# Reading a nanobody interface with RelE, mutant by mutant

Our target was the addiction module toxin RelE from the Patescibacteria group.

Target sequence: MKVIYHPEVEEKIRSLPDEDRARVVKVIDLFSDYKFRLTQIYLKKITKDIWELRGGRYRLLFGIIDRNIIVVTMFRKQTQRTPIREIKLAVRRFKDYEI

Starting nanobody, numbered sequentially along the chain: QVQLQESGGGLVQAGGSLRLSCAASGRIRSFHAMGWYRQAPGKEREFVATIVGRRFTEYADSVKGRFTISRDNAKNTVYLQMNSLKPEDTAVYYCAATRSLYNVEDYSSPSVYDYWGQGTQVTVSS

The two are predicted to dock like this:
């Protein structure tokens, strides 16, 4: 299983301070190892196609295509609810990977 | 077995246009990415353009603004519209495809493509 980053997410991760970037990479690696065996502390279903991965202050929205993890948005947590704008963005970006 | 077949090459004067097509045959699922490479005599094969998923595109700097890649998923076909052609564009053009997903920038590397066509000659005269 491979992790694919939307270009905007990849740039955002590259721009993080080293400690924050390491934390984001670590939670992605954790999901790559355990997948949907992760508890709801780390992993939440958002829509039919979009999941939220939780790593400290950061949230990553992703979907799956052909056993690849497609990370389409990343944002800092500000509330317990995922912002509607992030969900809409994730859905739109995810569709660009679909054929 | 999957095969890629290029068409649309030929001889054209500088400043002219050509449209290349590449159709996949055989029993296939849709490709995640299709692209074009070219090789001039005595040179290494170089990246020209790729289309990933529905609309992610990337171009070599030497062709930006002159070439446009597109695809027709129903026909498993990729196209390269080549405008404002220069003698430097003379080469054999190869179609490439993969069912594997990578980060968009990785598709400029030939190593990510699993299937290659036989090539079509494009010759641009001055």
């Amino acid at each position: 299983m491979k992790v694919i980053y939307h270009p905007e997410v990849e740039e955002k991760i590259r721009s993080l301070p080293d400690e924050d970037r390491a934390r984001v990479v670590k939670v992605i690696d954790l999901f790559s190892d355990y997948k949907f065996r992760l508890t709801q502390i780390y992993l939440k279903k958002i829509t039919k196609d979009i999941w939220e991965l939780r790593g400290g202050r950061y949230r990553l929205l992703f979907g799956i295509i052909d056993r690849n993890i497609i990370v389409v948005t990343m944002f800092r947590k500000q509330t317990q609810r995922t912002p509607i704008r992030e969900i809409k963005l994730a859905v739109r970006r995810f569709k660009d990977y679909e054929i | 077995q999957v095969q890629l077949q290029e068409s649309g090459g030929g001889l054209v004067q500088a400043g002219g246009s050509l449209r290349l097509s590449c159709a996949a045959s055989g029993r296939i699922r849709s490709f995640h990415a299709m692209g074009w490479y070219r090789q001039a005599p005595g040179k290494e094969r170089e990246f020209v353009a790729t289309i990933v998923g529905r609309r992610f595109t990337e171009y070599a700097d030497s062709v930006k603004g002159r070439f446009t890649i597109s695809r027709d998923n129903a026909k498993n076909t990729v196209y390269l519209q080549m405008n404002s052609l220069k003698p430097e564009d003379t080469a054999v053009y190869y179609c490439a495809a993969t069912r594997s997903l990578y980060n968009v920038e990785d598709y400029s590397s030939p190593s990510v493509y699993d299937y290659w066509g036989q090539g079509t000659q494009v010759t641009v005269s001055s």

All the structures and binding effects that follow were predicted by computer, and none was measured.

## 1. Ser30 to Gly and Leu101 to Glu

The first mutant combined Ser30 to Gly in CDR1 with Leu101 to Glu in CDR3, and was predicted to impair binding severely. In our template, the starting nanobody, Ser30 lay against RelE's Ile99, and Leu101 against its Ile4, Asn68 and Ile70. The mutant could not be placed reliably. A charge among isoleucines was plausibly costly, but either mutation could have contributed.

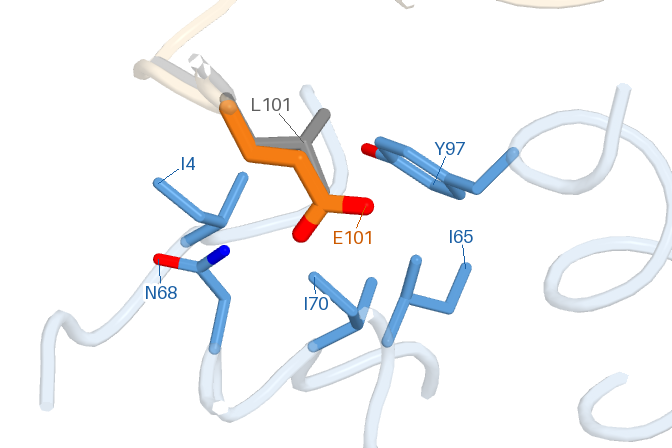
Leu101 to Glu, overlaid on the template's pose, with the old side chain gray, the new one orange, and RelE's Ile4, Ile65, Asn68, Ile70 and Tyr97 blue. In every panel, a dashed line is a polar contact in that particular model; a bond that most other predictions lack is treated as absent in the text.

## 2. Ser30 to Leu and Asn103 to Phe

Next came Ser30 to Leu with Asn103 to Phe in CDR3, a large predicted loss. Asn103 had hydrogen-bonded to the backbone of RelE's Tyr5, in a strand, which a phenyl ring cannot do. No convincing complex emerged, and the two effects could not be separated.

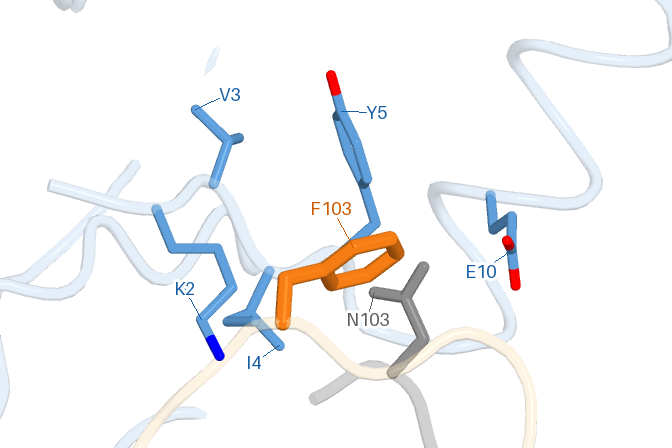
Asn103 to Phe, overlaid on the template's pose, near RelE's Val3, Ile4, Tyr5 and Glu10.

## 3. Asn103 to Gly

What about Asn103 to Gly alone? It was predicted to be highly deleterious. With the side chain gone, the nanobody found no dependable position, suggesting that the amide's bond to the target backbone served as an anchor.

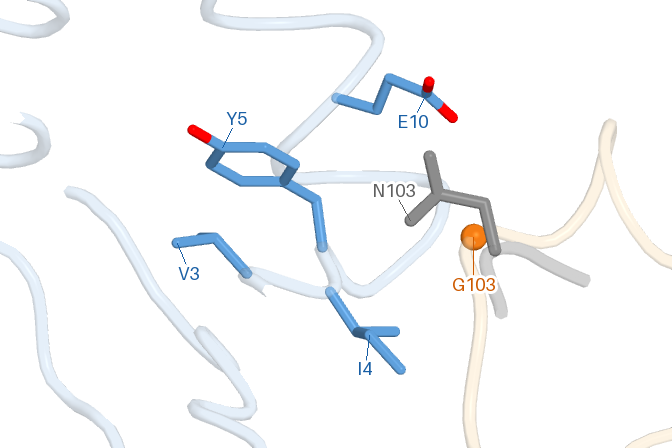
Asn103 to Gly beside RelE's Val3, Ile4, Tyr5 and Glu10.

## 4. Phe56 to Ile

In CDR2, Phe56 to Ile was predicted to improve binding, and this mutant became the template. The ring had rested on RelE's His6, Pro7, Asp96 and Tyr97, and isoleucine kept all but His6. The binder's Val52 now reached target Tyr97, although Asn73 lost target Ile99 and Leu101 lost target Ile4. Perhaps the smaller hydrophobic group let CDR2 settle more snugly.

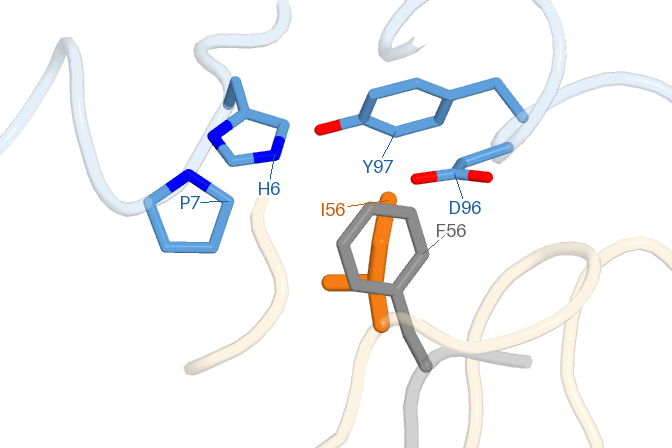
Phe56 to Ile among RelE's His6, Pro7, Asp96 and Tyr97.

## 5. Ile56 to Asn

At the same position, Ile56 to Asn had a strongly negative predicted effect. No trustworthy arrangement replaced isoleucine's packing. Asparagine is similar in size but polar, so the rings of RelE's Pro7 and Tyr97 probably preferred a greasy neighbor.

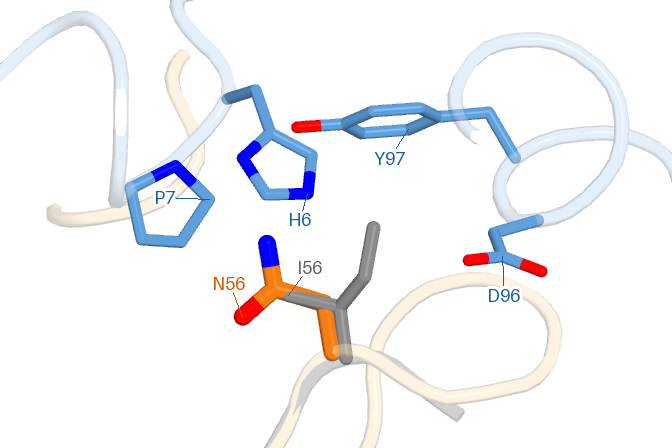
Ile56 to Asn, overlaid on the template's pose, with RelE's His6, Pro7, Asp96 and Tyr97.

## 6. Thr98 to Val

Thr98 to Val, in CDR3, was predicted to be very damaging. This threonine had no consistent contact with RelE, so contacts did not explain why the complex became uncertain. Valine swaps a hydroxyl for a methyl, and that hydroxyl may have supported the loop's shape.

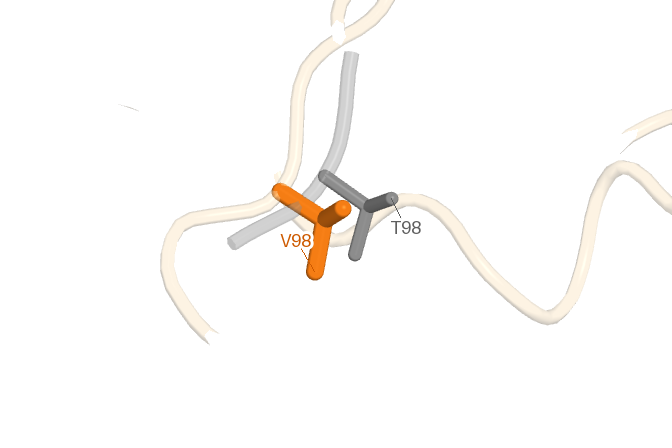
Thr98 to Val, with no target residue near enough to draw.

## 7. Phe31 to Ile

Back in CDR1, Phe31 to Ile brought a predicted gain and was carried forward. Both side chains only grazed RelE's terminal Ile99, so the contacts offered no clear reason.

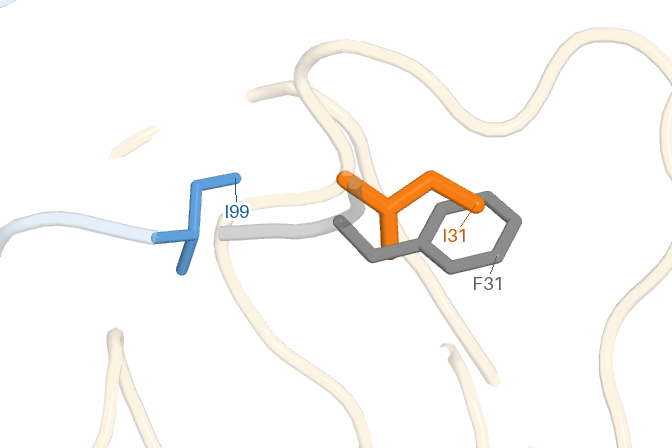
Phe31 to Ile next to RelE's Ile99.

## 8. Ile31 to Trp

Ile31 to Trp was predicted to impair binding. Tryptophan also just brushed target Ile99, but the binder's Arg54 lost a hydrogen bond to the backbone of RelE's Glu98. Isoleucine had now outdone both aromatics, hinting that bulk here disturbed the neighboring loop.

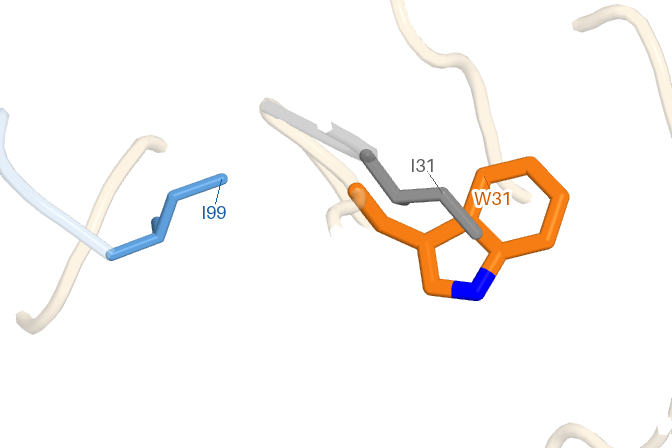
Ile31 to Trp next to RelE's Ile99.

## 9. Gly53 to Tyr

For Gly53 to Tyr, in CDR2, the predicted loss was large. Glycine had skimmed the end of RelE, from Asp96 through Ile99, and the mutant had no well-defined placement. Most likely there was no room for a ring.

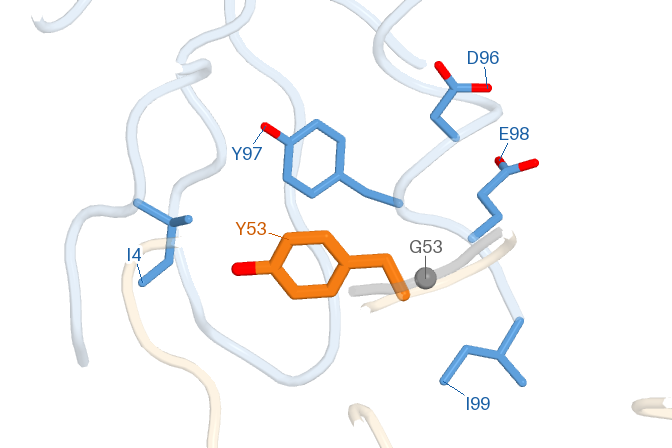
Gly53 to Tyr facing RelE's Ile4, Asp96, Tyr97, Glu98 and Ile99.

## 10. Asn103 to Trp

Asn103 to Trp was predicted to be severely deleterious. Once again, losing the amide that bonded to target Tyr5 left no credible complex. Small and large replacements had both fared badly, which pointed to a need for asparagine's particular hydrogen-bonding geometry.

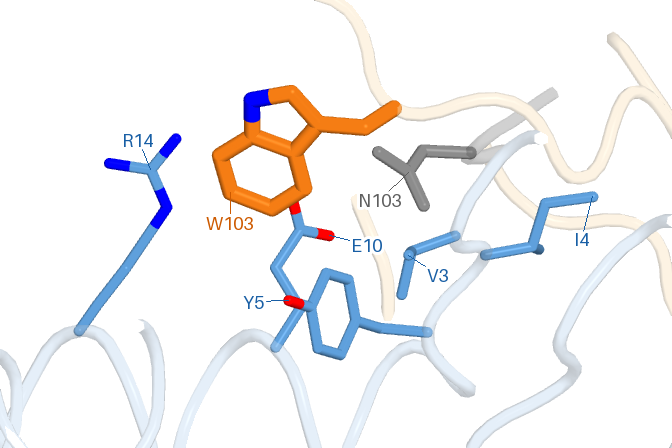
Asn103 to Trp near RelE's Val3, Ile4, Tyr5, Glu10 and Arg14.

## 11. Ser30 to Arg and Val104 to Leu

Ser30 to Arg, together with Val104 to Leu in CDR3, was predicted to be advantageous, and both entered the template. Serine had by now only faint contact with RelE's Asp66 and Ile99, whereas arginine lay against that loop aspartate and formed a salt bridge. Leucine, like valine, sat on target Pro7. The charge pairing was an attractive explanation, but neither mutation was tested alone.

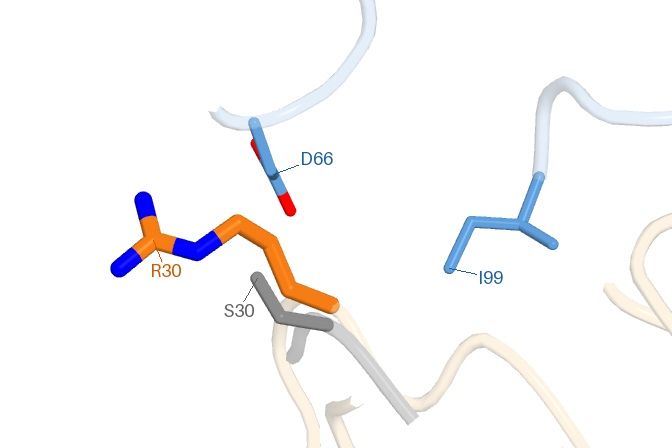
Ser30 to Arg with RelE's Asp66 and Ile99.

## 12. Leu101 to Trp

The predicted effect of Leu101 to Trp was sharply negative. Tryptophan kept leucine's backbone hydrogen bond to RelE's Lys2 and its packing against Ile4, Ile65 and Asn68, and added Ile70. New hydrogen bonds even appeared elsewhere. However, the binder's His32 lost its bond to target Asp66, and Ile56 left target Pro7. The large ring may have levered the nanobody away from contacts that mattered more.

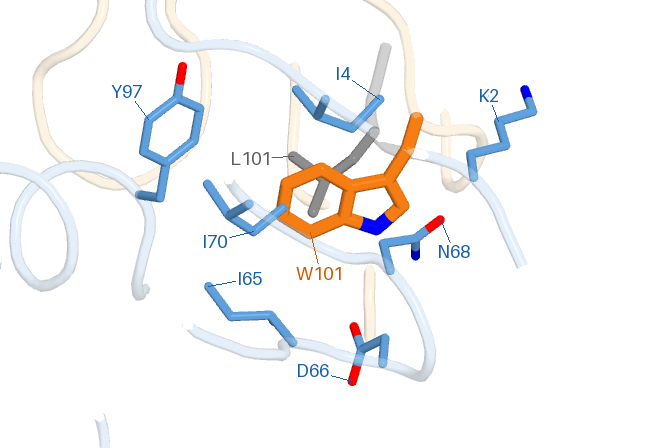
Leu101 to Trp among RelE's Lys2, Ile4, Ile65, Asn68 and Ile70.

## 13. Arg54 to Ile

Arg54 to Ile, in CDR2, was predicted to be neutral, and the template kept arginine. The hydrogen bond to the backbone of RelE's Lys95 disappeared, and packing shifted from its Glu98 to Asp96. The main-chain bond with Asp96 survived, and because such a bond needs no particular side chain, it may explain the tolerance.

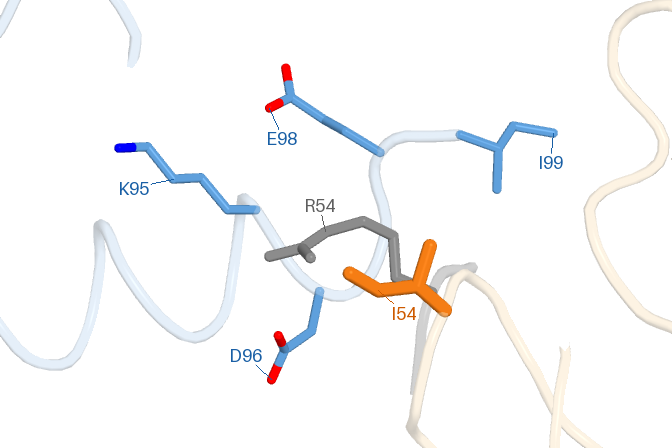
Arg54 to Ile alongside RelE's Lys95, Asp96, Glu98 and Ile99.

## 14. Ile56 to Trp

Ile56 to Trp was predicted to impair binding greatly. Isoleucine had fitted against RelE's Pro7, Asp96 and Tyr97, while tryptophan gave no reliable docking. Recall that phenylalanine also trailed isoleucine: this patch apparently limited size as well as polarity.

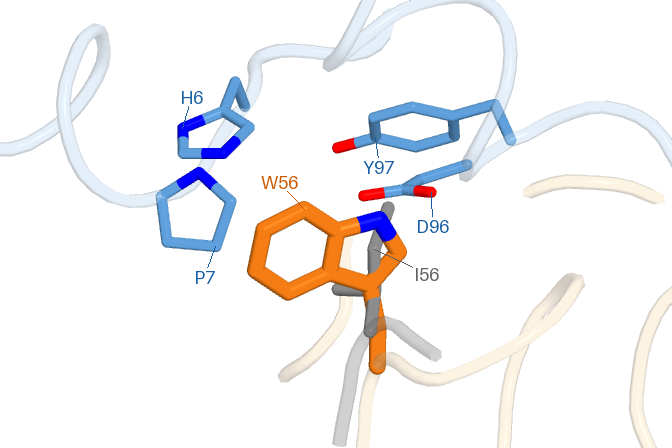
Ile56 to Trp with RelE's His6, Pro7, Asp96 and Tyr97.

## 15. Arg30 to Gly and Leu101 to Phe

Pairing Arg30 to Gly with Leu101 to Phe gave a predicted loss. Glycine gave up the salt bridge to RelE's Asp66. Phenylalanine kept leucine's contacts and added target Ile70 and Tyr97, but the binder's Ile56 slipped off target Pro7, as it had with Trp101. Either the missing charge or the added bulk could have been responsible.

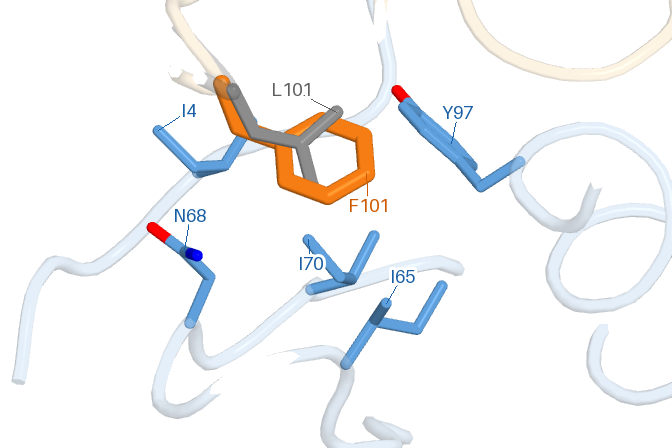
Leu101 to Phe among RelE's Ile4, Ile65, Asn68, Ile70 and Tyr97.

## 16. Gly53 to Ile

Gly53 to Ile was predicted to be highly damaging. Isoleucine pressed against RelE's Asp96 and Tyr97, which glycine had only skimmed. Meanwhile, the binder's Val52 lost target Tyr97, Arg30's packing and His32's hydrogen bond at target Asp66 vanished, and Arg55 approached RelE's like-charged Arg92. As with tyrosine, a side chain here seemed to act as a wedge.

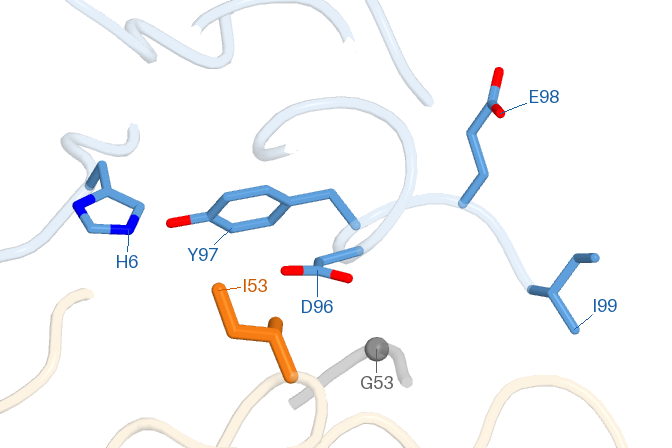
Gly53 to Ile facing RelE's His6, Asp96, Tyr97, Glu98 and Ile99.

## 17. Leu104 to Phe

And Leu104 to Phe? Its predicted effect was negative. Both residues rested on RelE's Pro7, and the mutant even added contacts, from Leu101 to target Tyr97 and from Asn103 to the backbone of target Val3. The contacts left this loss unexplained.

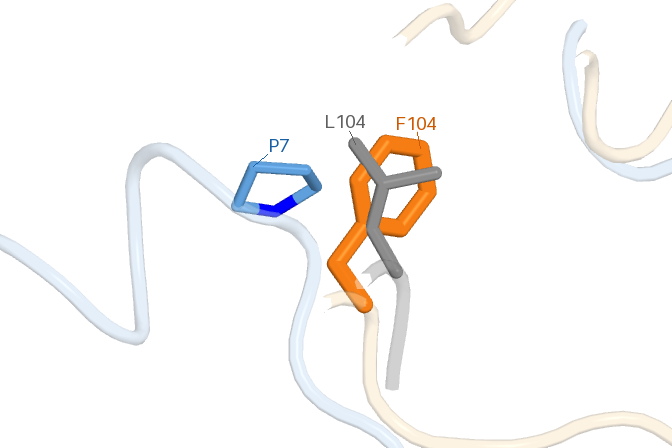
Leu104 to Phe beside RelE's Pro7.

## 18. Ile56 to Thr and Leu104 to Val

Ile56 to Thr with Leu104 to Val was predicted to be strongly deleterious. Both positions still met RelE's Pro7, but threonine no longer reached its Asp96 or Tyr97. That was consistent with a need for hydrophobic packing at binder position 56, though the shorter valine may have shared the blame.

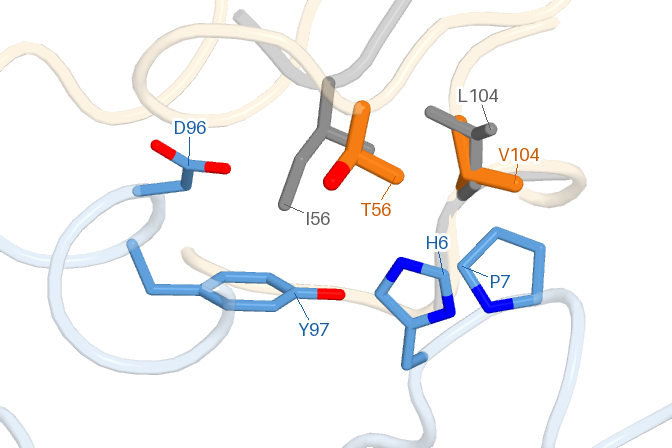
Ile56 to Thr and Leu104 to Val with RelE's His6, Pro7, Asp96 and Tyr97.

## What this target wants

The best design was mutant 11, which carried Ser30 to Arg, Phe31 to Ile, Phe56 to Ile and Val104 to Leu. It had a confidently modelled interface and a large predicted gain over the start.

Final sequence: QVQLQESGGGLVQAGGSLRLSCAASGRIRRIHAMGWYRQAPGKEREFVATIVGRRITEYADSVKGRFTISRDNAKNTVYLQMNSLKPEDTAVYYCAATRSLYNLEDYSSPSVYDYWGQGTQVTVSS

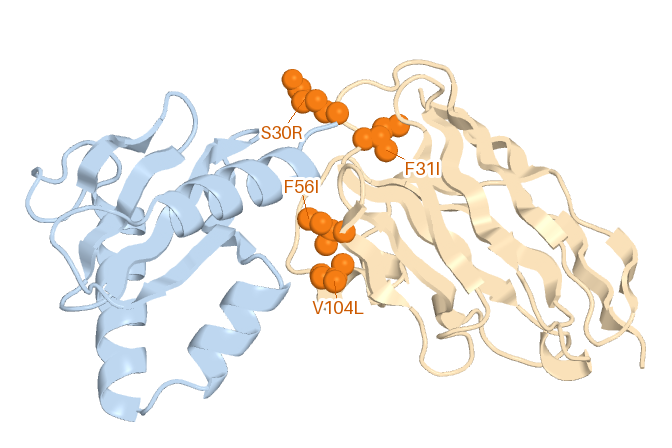
The whole final complex, with RelE pale blue, the nanobody pale orange, and side chains that differ from the start as orange spheres.

So what should we take away? The predictions favored medium-sized aliphatic side chains on the binder: Ile56 against RelE's Pro7, Asp96 and Tyr97, Leu101 against its Ile4, Ile65 and Asn68, and Ile31 at the edge. Leu104, on target Pro7, fitted that pattern, although its gain came jointly with Arg30.

Among polar residues, they favored Asn103 for bonding to the backbone of target Tyr5. The best design also met RelE's Asp66 with Arg30 and His32, and its Asp96 with a salt bridge from Arg55 and the backbone of residue 54, where isoleucine was tolerated.

Finally, the predictions favored leaving the binder's Gly53 and Thr98 alone, and avoiding polar residues at position 56 and aromatic bulk at 31, 56, 101, 103 and 104. Bigger side chains sometimes touched more of RelE and were still predicted to bind less well.